Scientist: The target is the cellulose/chitin binding protein BQ2027_MB2009 from Mycobacterium bovis: ATARATLSVTSTWQTGFIARFTITNSSTAPLTDWKLEFDLPAGESVLHTWNSTVARSGTHYVLSPANWNRIIAPGGSATGGLRGGLTGSYSPPSSCLLNGQYPCT

The starting nanobody, numbered sequentially along its chain, is: EVQLVESGGGLVQPGGSLTLSCAASGSTSGIDYMAWYRQAPGKKRELVAGIARDGDTDYMDSVKGRFTISRDNAKNSVYLQMNSLRAEDTAVYYCAAVTVGRFRFVLYWGQGTLVTVSS

Structure prediction before any mutation:
Amino acid sequence: ATARATLSVTSTWQTGFIARFTITNSSTAPLTDWKLEFDLPAGESVLHTWNSTVARSGTHYVLSPANWNRIIAPGGSATGGLRGGLTGSYSPPSSCLLNGQYPCT
Amino acid sequence: EVQLVESGGGLVQPGGSLTLSCAASGSTSGIDYMAWYRQAPGKKRELVAGIARDGDTDYMDSVKGRFTISRDNAKNSVYLQMNSLRAEDTAVYYCAAVTVGRFRFVLYWGQGTLVTVSS
């Protein structure tokens, strides 16, 4: 793949979690206006994001770039995070896609 | 680089109170979410309370109503007021901070302060 994303939990607790994302451009051209989308199970939500903005539709979330990481140079990456709300047991995000095309790893 | 220094731990009787303090120093401009975690012997480290830069708070269920987290953004400090302490609250308490820069996202930890609740 010419681009990939990771979205991994850093910490969980009874009522919330923190996760980090990293988007890596392995291609020879700039990656512009990336989007990272995923579903959260019932009982999980996004309360805050860092180095991105977030839009929600039901249980589906889309992270969009901040102004400073909108363009990722060839061989470069963008990193940020989110703080989530949690009721019940934690389950990782599902259906995670970068640019509607590349499954998260 | 961010250094987090905890203070205020000690021995206290059940029903007693303690205030934990944590001061951040170093490259503190990017500090955002701050939290207190604890780790009892044989258990995983778990978040006890957290506080966002805007003051939004989160607590584990067993401490709600007994513990209060607060922060002083000007001093880059976070506090945990612990009331009605129980034996189950005995643990090493760690301060943690999410530090965010344009090109980085890092969780920093303090060295811990011991709280013992015993008769």

Colleague: All structures and binding outcomes here are computed predictions, and none comes from a laboratory measurement.

Scientist: What does Y59N, in the binder's CDR2, do?

Colleague: It is predicted to be tolerated, with no real change in binding. Tyrosine and asparagine both only graze target Thr15, which suggests that this side chain contributes little to the interface. The starting design remains the parent sequence, the best so far and the basis for each new variant.

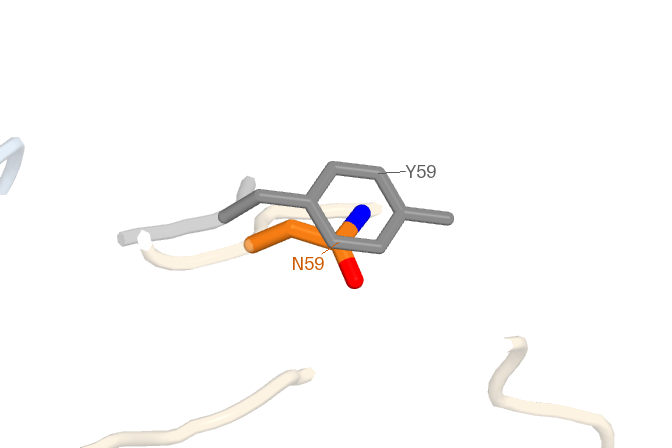
Y59N is shown with the old side chain gray and the new one orange; target residues, blue in close-ups, are too distant to appear here. In every panel, a dashed line is a polar contact in that particular model; some don't hold up in repeat predictions, and the text doesn't count them.

Scientist: How about R102V, in CDR3?

Colleague: That replacement is predicted to weaken binding. Binder Arg102 rests against target Trp68, whereas valine makes a backbone-to-backbone hydrogen bond with target Thr79. The binder shifts, losing hydrogen bonds to target Trp50 and Ser11. A short, branched side chain probably cannot cover the tryptophan ring as arginine does, so the parent sequence stays.

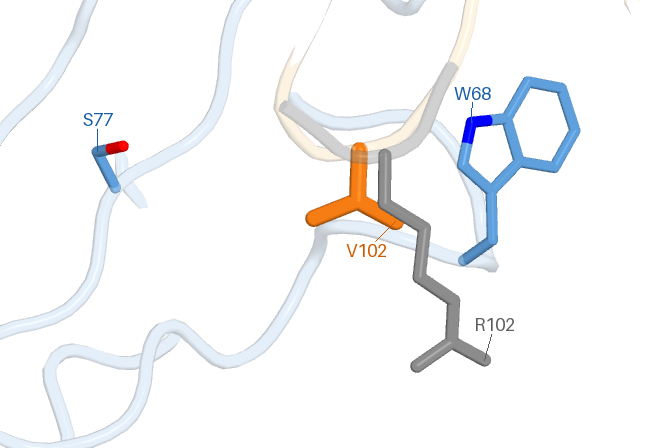
R102V is shown with target Trp68 and Ser77, the old binder superimposed on the new pose.

Scientist: And R102G, at the same position?

Colleague: It is predicted to be very damaging. Glycine forms a backbone hydrogen bond to target Trp68 but has no side chain to lay against it, and binder Asp58 loses its hydrogen bonds to target Trp13 and Thr15. Lost packing and a floppier loop could both contribute. Arginine is retained.

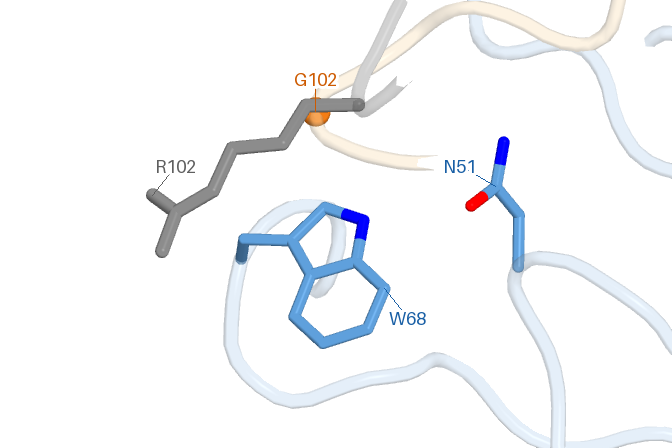
R102G appears beside target Asn51 and Trp68.

Scientist: What happens with V100T, also in CDR3?

Colleague: Predicted binding is much weaker, so valine stays. Both residues sit against target Trp50 and are nearly the same shape, but threonine has a hydroxyl in place of a methyl group. The likely cost is taking that polar group out of water and pressing it against an aromatic surface.

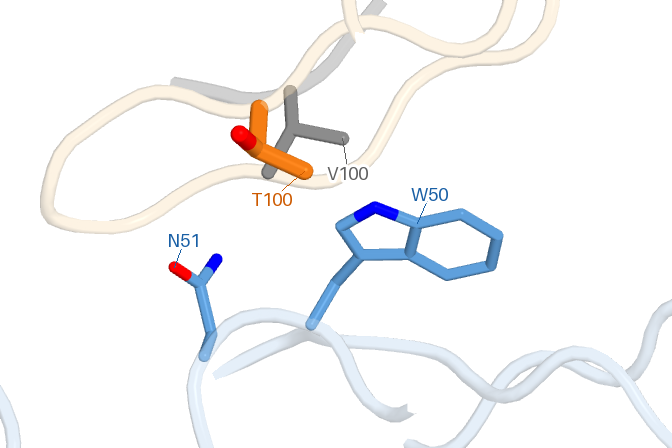
V100T is drawn with target Trp50 and Asn51.

Scientist: Next along the loop, what about G101Y?

Colleague: It is predicted to be tolerated, leaving binding about the same. The hydrogen bond to target Asn51 comes from the backbone, so tyrosine preserves it, while the ring finds no partner. There seems to be room here but little to gain, and the parent sequence keeps glycine.

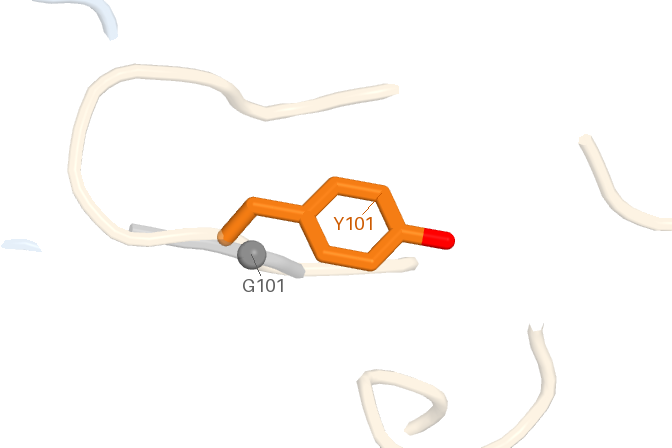
G101Y is shown with no target residue near enough to draw.

Scientist: How does Y33L fare in CDR1?

Colleague: It is predicted to weaken binding, though with some doubt, and is not carried forward. Binder Tyr33 touches target Trp13, Ile18, Trp50 and Arg83, while leucine reaches only Trp50. The salt bridge from binder Asp56 to target Arg83 also goes. Leucine may be too small to span the patch that the flat ring covers.

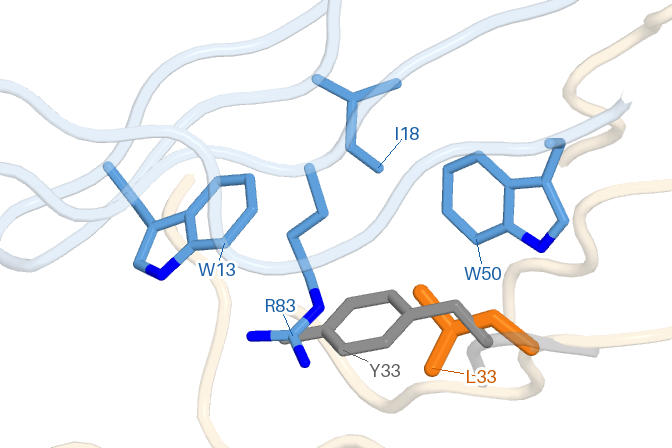
Y33L is shown among target Trp13, Ile18, Trp50 and Arg83.

Scientist: And its CDR1 neighbour, with D32Y?

Colleague: That variant is predicted to be severely damaging and is set aside. Binder Asp32 lies against target Trp50 and hydrogen-bonds to it. With tyrosine, the binder cannot be placed reliably, so there are no new contacts to interpret. Plausibly the site needs a compact hydrogen-bond acceptor and cannot fit a large ring.

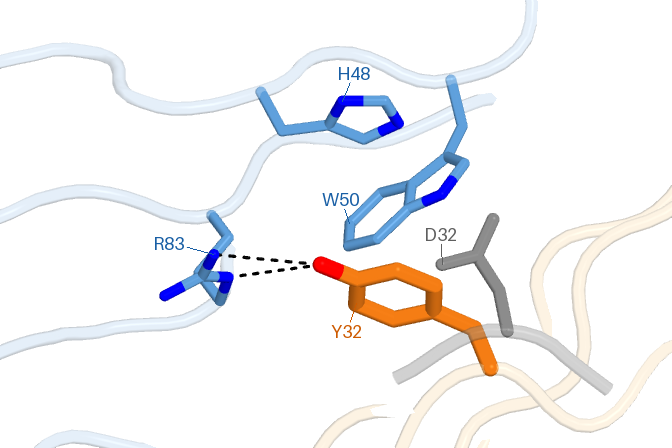
D32Y appears with target His48, Trp50 and Arg83.

Scientist: What do R104T and L107W do together in CDR3?

Colleague: They are predicted to strengthen binding greatly, and this variant becomes the parent sequence. Binder Leu107 hardly reaches target Thr10, but tryptophan hydrogen-bonds to it and lies against both Thr10 and Ile18. Its broad ring and NH donor suit such a partly polar, partly greasy patch. Binder position 104 stays peripheral: arginine brushes target Asn51, and threonine brushes Asn51 and Thr79. The contacts point toward the tryptophan, but the paired change cannot establish which replacement is responsible.

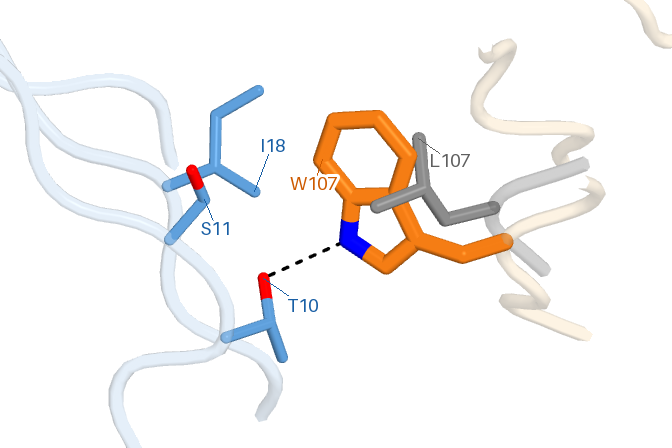
L107W is drawn with target Thr10, Ser11 and Ile18.

Scientist: On that background, what does R102S do in CDR3?

Colleague: It is predicted to be damaging, so arginine stays. Serine still touches target Trp68 and keeps the backbone hydrogen bond to it, but lacks the one that arginine makes to target Asn51 in this parent sequence. Since valine and glycine also fall short, arginine's long side chain and flat, charged tip may be a better match for the tryptophan ring.

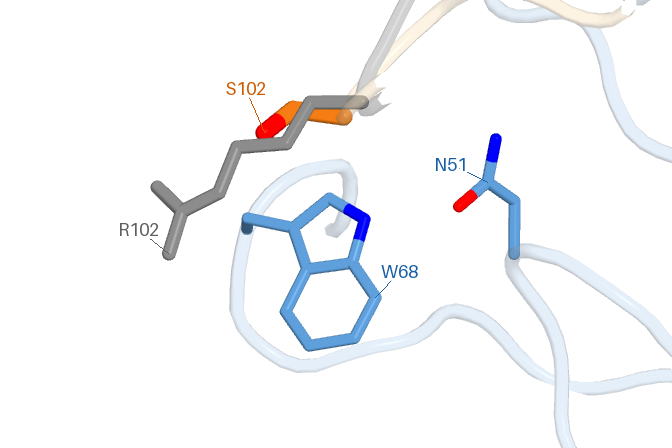
R102S is shown next to target Asn51 and Trp68.

Scientist: What about A52L, in CDR2?

Colleague: It is predicted to be slightly advantageous and joins the parent sequence. Binder Ala52 only skims target Arg83, whereas leucine extends to target His48 and Trp50, a natural setting for a nonpolar side chain. Binder Asp58 gains a salt bridge to target Arg83, but binder Tyr33 loses contact with target Trp13 and Arg83. That trade may be why the gain is small.

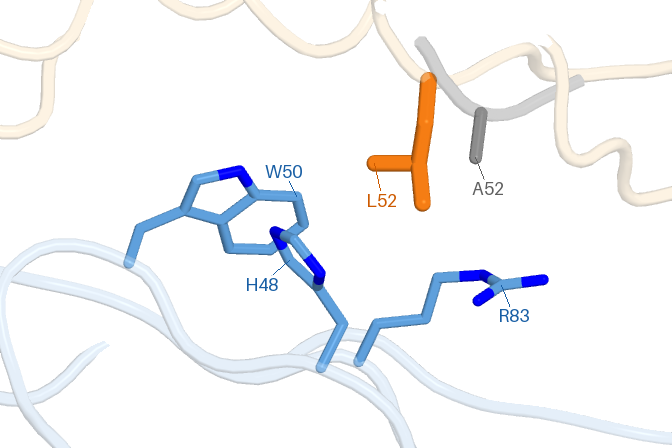
A52L appears with target His48, Trp50 and Arg83.

Scientist: How does F105D, in CDR3, turn out?

Colleague: Binding is predicted to weaken sharply, and the variant is dropped. Binder Phe105 nestles against target Arg20, Trp50, Thr79, Gly80 and Gly81. Glycines leave the strand's backbone exposed, offering a flat bed for a ring. Aspartate yields no dependable binding arrangement, probably because it removes that packing and puts a charge in its place.

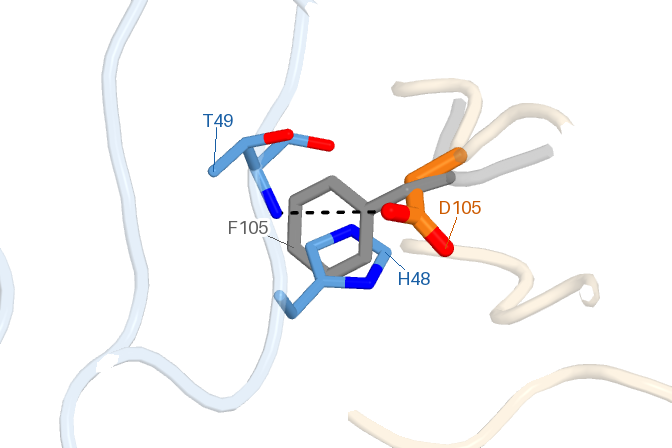
F105D is shown with target His48 and Thr49, the old binder overlaid on the new pose.

Scientist: Suppose D56H in CDR2 is combined with V100Y in CDR3?

Colleague: The pair is predicted to be highly damaging, and neither is kept. Binder Asp56 forms a salt bridge with target Arg83, which histidine reduces to a hydrogen bond. Tyr100 touches target Trp50 as valine does, but binder Tyr33 and Leu52 both lose contact with that ring. Lost charge pairing, crowding around the tryptophan, or both could be responsible.

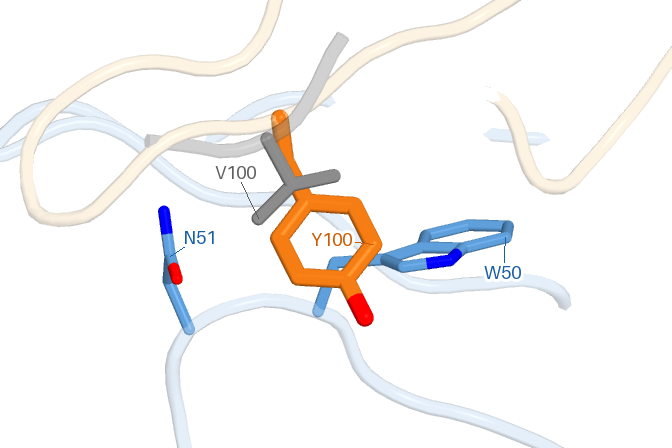
V100Y is drawn beside target Trp50 and Asn51.

Scientist: What about T104S with W107M, both in CDR3?

Colleague: Together they are predicted to weaken binding substantially, so the parent sequence stands. Serine keeps the backbone hydrogen bond that binder Thr104 now makes to target Asn51. Methionine touches target Ile18, as tryptophan does, and also target Ser11, while binder Tyr37 loses its hydrogen bond and packing with that serine. A flexible chain may substitute poorly for a rigid ring, though the effects of the two replacements cannot be separated.

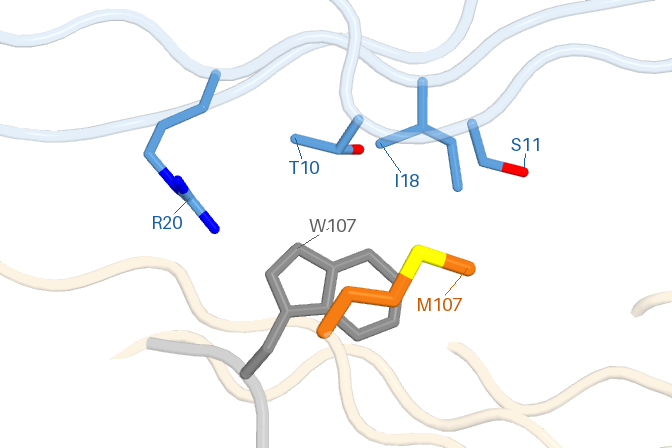
W107M appears with target Thr10, Ser11, Ile18 and Arg20.

Scientist: And L52S in CDR2 together with F103V in CDR3?

Colleague: This variant is predicted to be damaging and is not adopted. Serine gives up leucine's contacts with target His48 and Trp50 and merely grazes target Arg83. Valine retains a backbone hydrogen bond to target Thr79 but loses phenylalanine's packing against target Asn69 and Ala78. Both replacements remove nonpolar surface, so either could account for the decline.

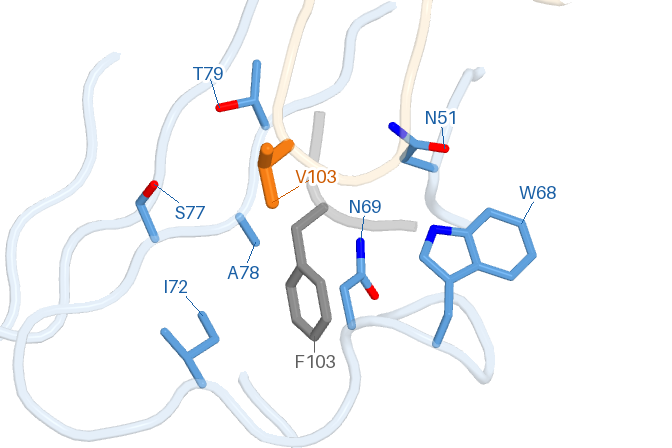
F103V is shown with target Asn51, Trp68, Asn69, Ile72, Ser77, Ala78 and Thr79.

Scientist: What does F105S do in CDR3?

Colleague: It is predicted to weaken binding greatly, so phenylalanine stays. The ring that covers target Gly80, Gly81 and their surroundings is gone, and no trustworthy placement of the binder emerges. Because uncharged serine fares badly just as aspartate does, loss of the ring is a likelier common cause than charge.

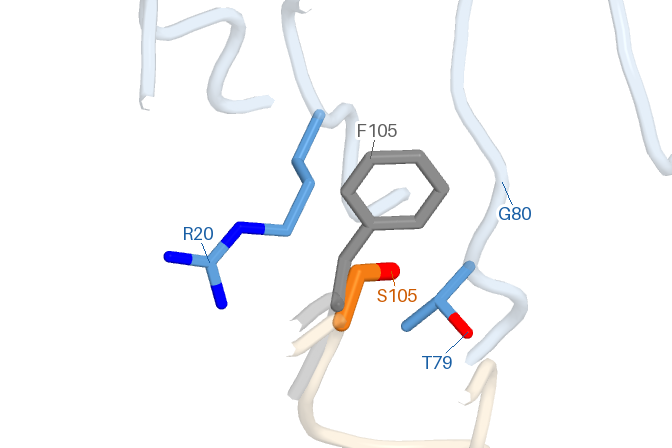
F105S is drawn with target Arg20, Thr79 and Gly80, the old binder aligned onto the new pose.

Scientist: How about Y33F, back in CDR1?

Colleague: It is predicted to be strongly damaging, and tyrosine is kept. Both rings lie against target Ile18 and Trp50, so the direct contacts do not explain the result. Elsewhere, binder Asp58 trades packing against target Trp13 and Arg83 for hydrogen bonds to target Trp13 and Thr15. The tyrosine hydroxyl might help organize that polar neighbourhood.

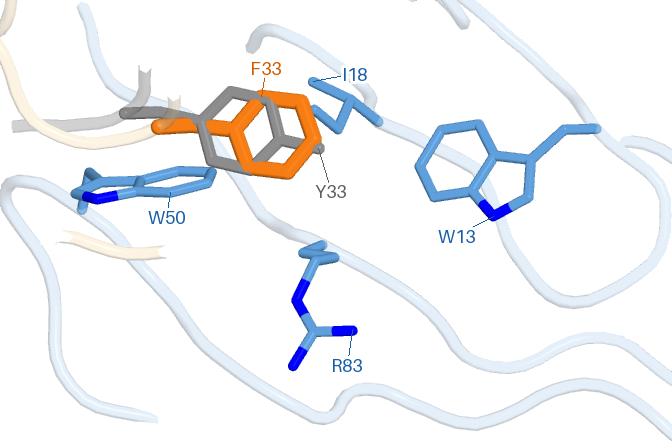
Y33F appears among target Trp13, Ile18, Trp50 and Arg83.

Scientist: What happens with V98I, near the start of CDR3?

Colleague: It is predicted to strengthen binding slightly and enters the parent sequence. On this background binder Val98 has no consistent target contact, while isoleucine, one carbon larger, reaches target Ile18. Binder Trp107 also regains its hydrogen bond to target Thr10, although binder Asp61 loses a backbone hydrogen bond to target Gln14. The added bulk probably fills a small hydrophobic gap.

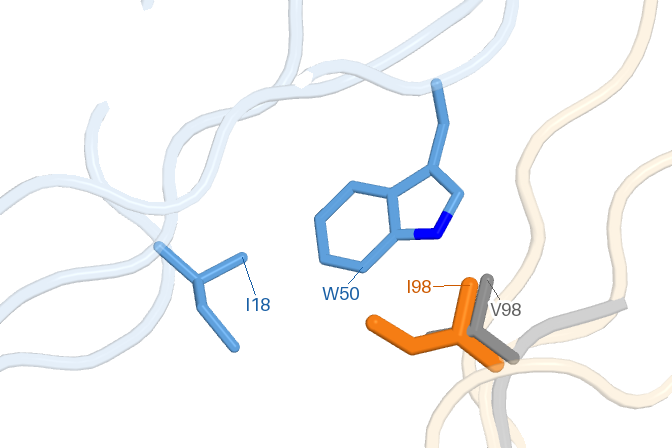
V98I is shown with target Ile18 and Trp50.

Scientist: Which design comes out best overall?

Colleague: The one carrying A52L, V98I, R104T and L107W. It is predicted to bind far more strongly than the starting design, with a confidently modelled interface. Its sequence is: EVQLVESGGGLVQPGGSLTLSCAASGSTSGIDYMAWYRQAPGKKRELVAGILRDGDTDYMDSVKGRFTISRDNAKNSVYLQMNSLRAEDTAVYYCAAITVGRFTFVWYWGQGTLVTVSS

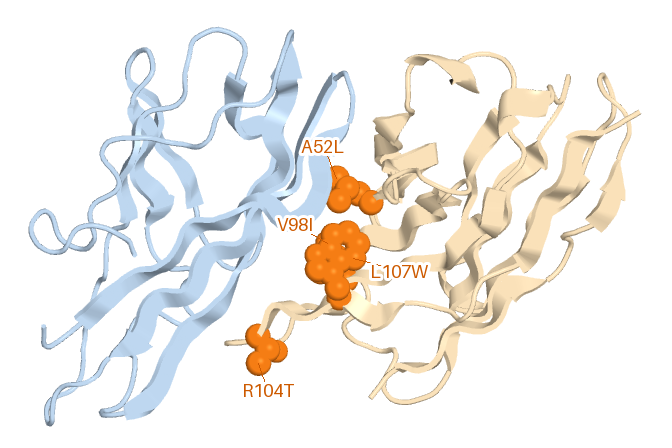
The whole final complex is shown with the target pale blue, the binder pale orange and the side chains that differ from the start as orange spheres.

Scientist: So what does this target want from a binder?

Colleague: The predictions favor close packing around target Trp50, supplied by binder Asp32, Tyr33, Leu52, Val100 and Phe105. That means a small hydrogen-bond acceptor at 32, tyrosine with its hydroxyl at 33, modest nonpolar side chains at 52 and 100, and an aromatic ring at 105 over the target's glycines.

Around that core, they favor binder Ile98 and Trp107 against target Ile18, the tryptophan in combination with binder Thr104. They also favor binder Arg102 against target Trp68. The best design keeps binder Phe103 against target Asn69 and Ala78, and pairs binder Asp56 and Asp58 with target Arg83. Its framework contributes too, with Tyr37 on target Ser11 and Leu47 on target Trp13.

Binder positions 59 and 101 each tolerate the one replacement tried. The predictions argue against shortening Arg102, making Val100 polar, putting a bulky ring at 32, trimming Tyr33, or exchanging Phe105 for a small polar residue. Near target Trp50, even adding or removing a single hydroxyl can carry a large predicted cost.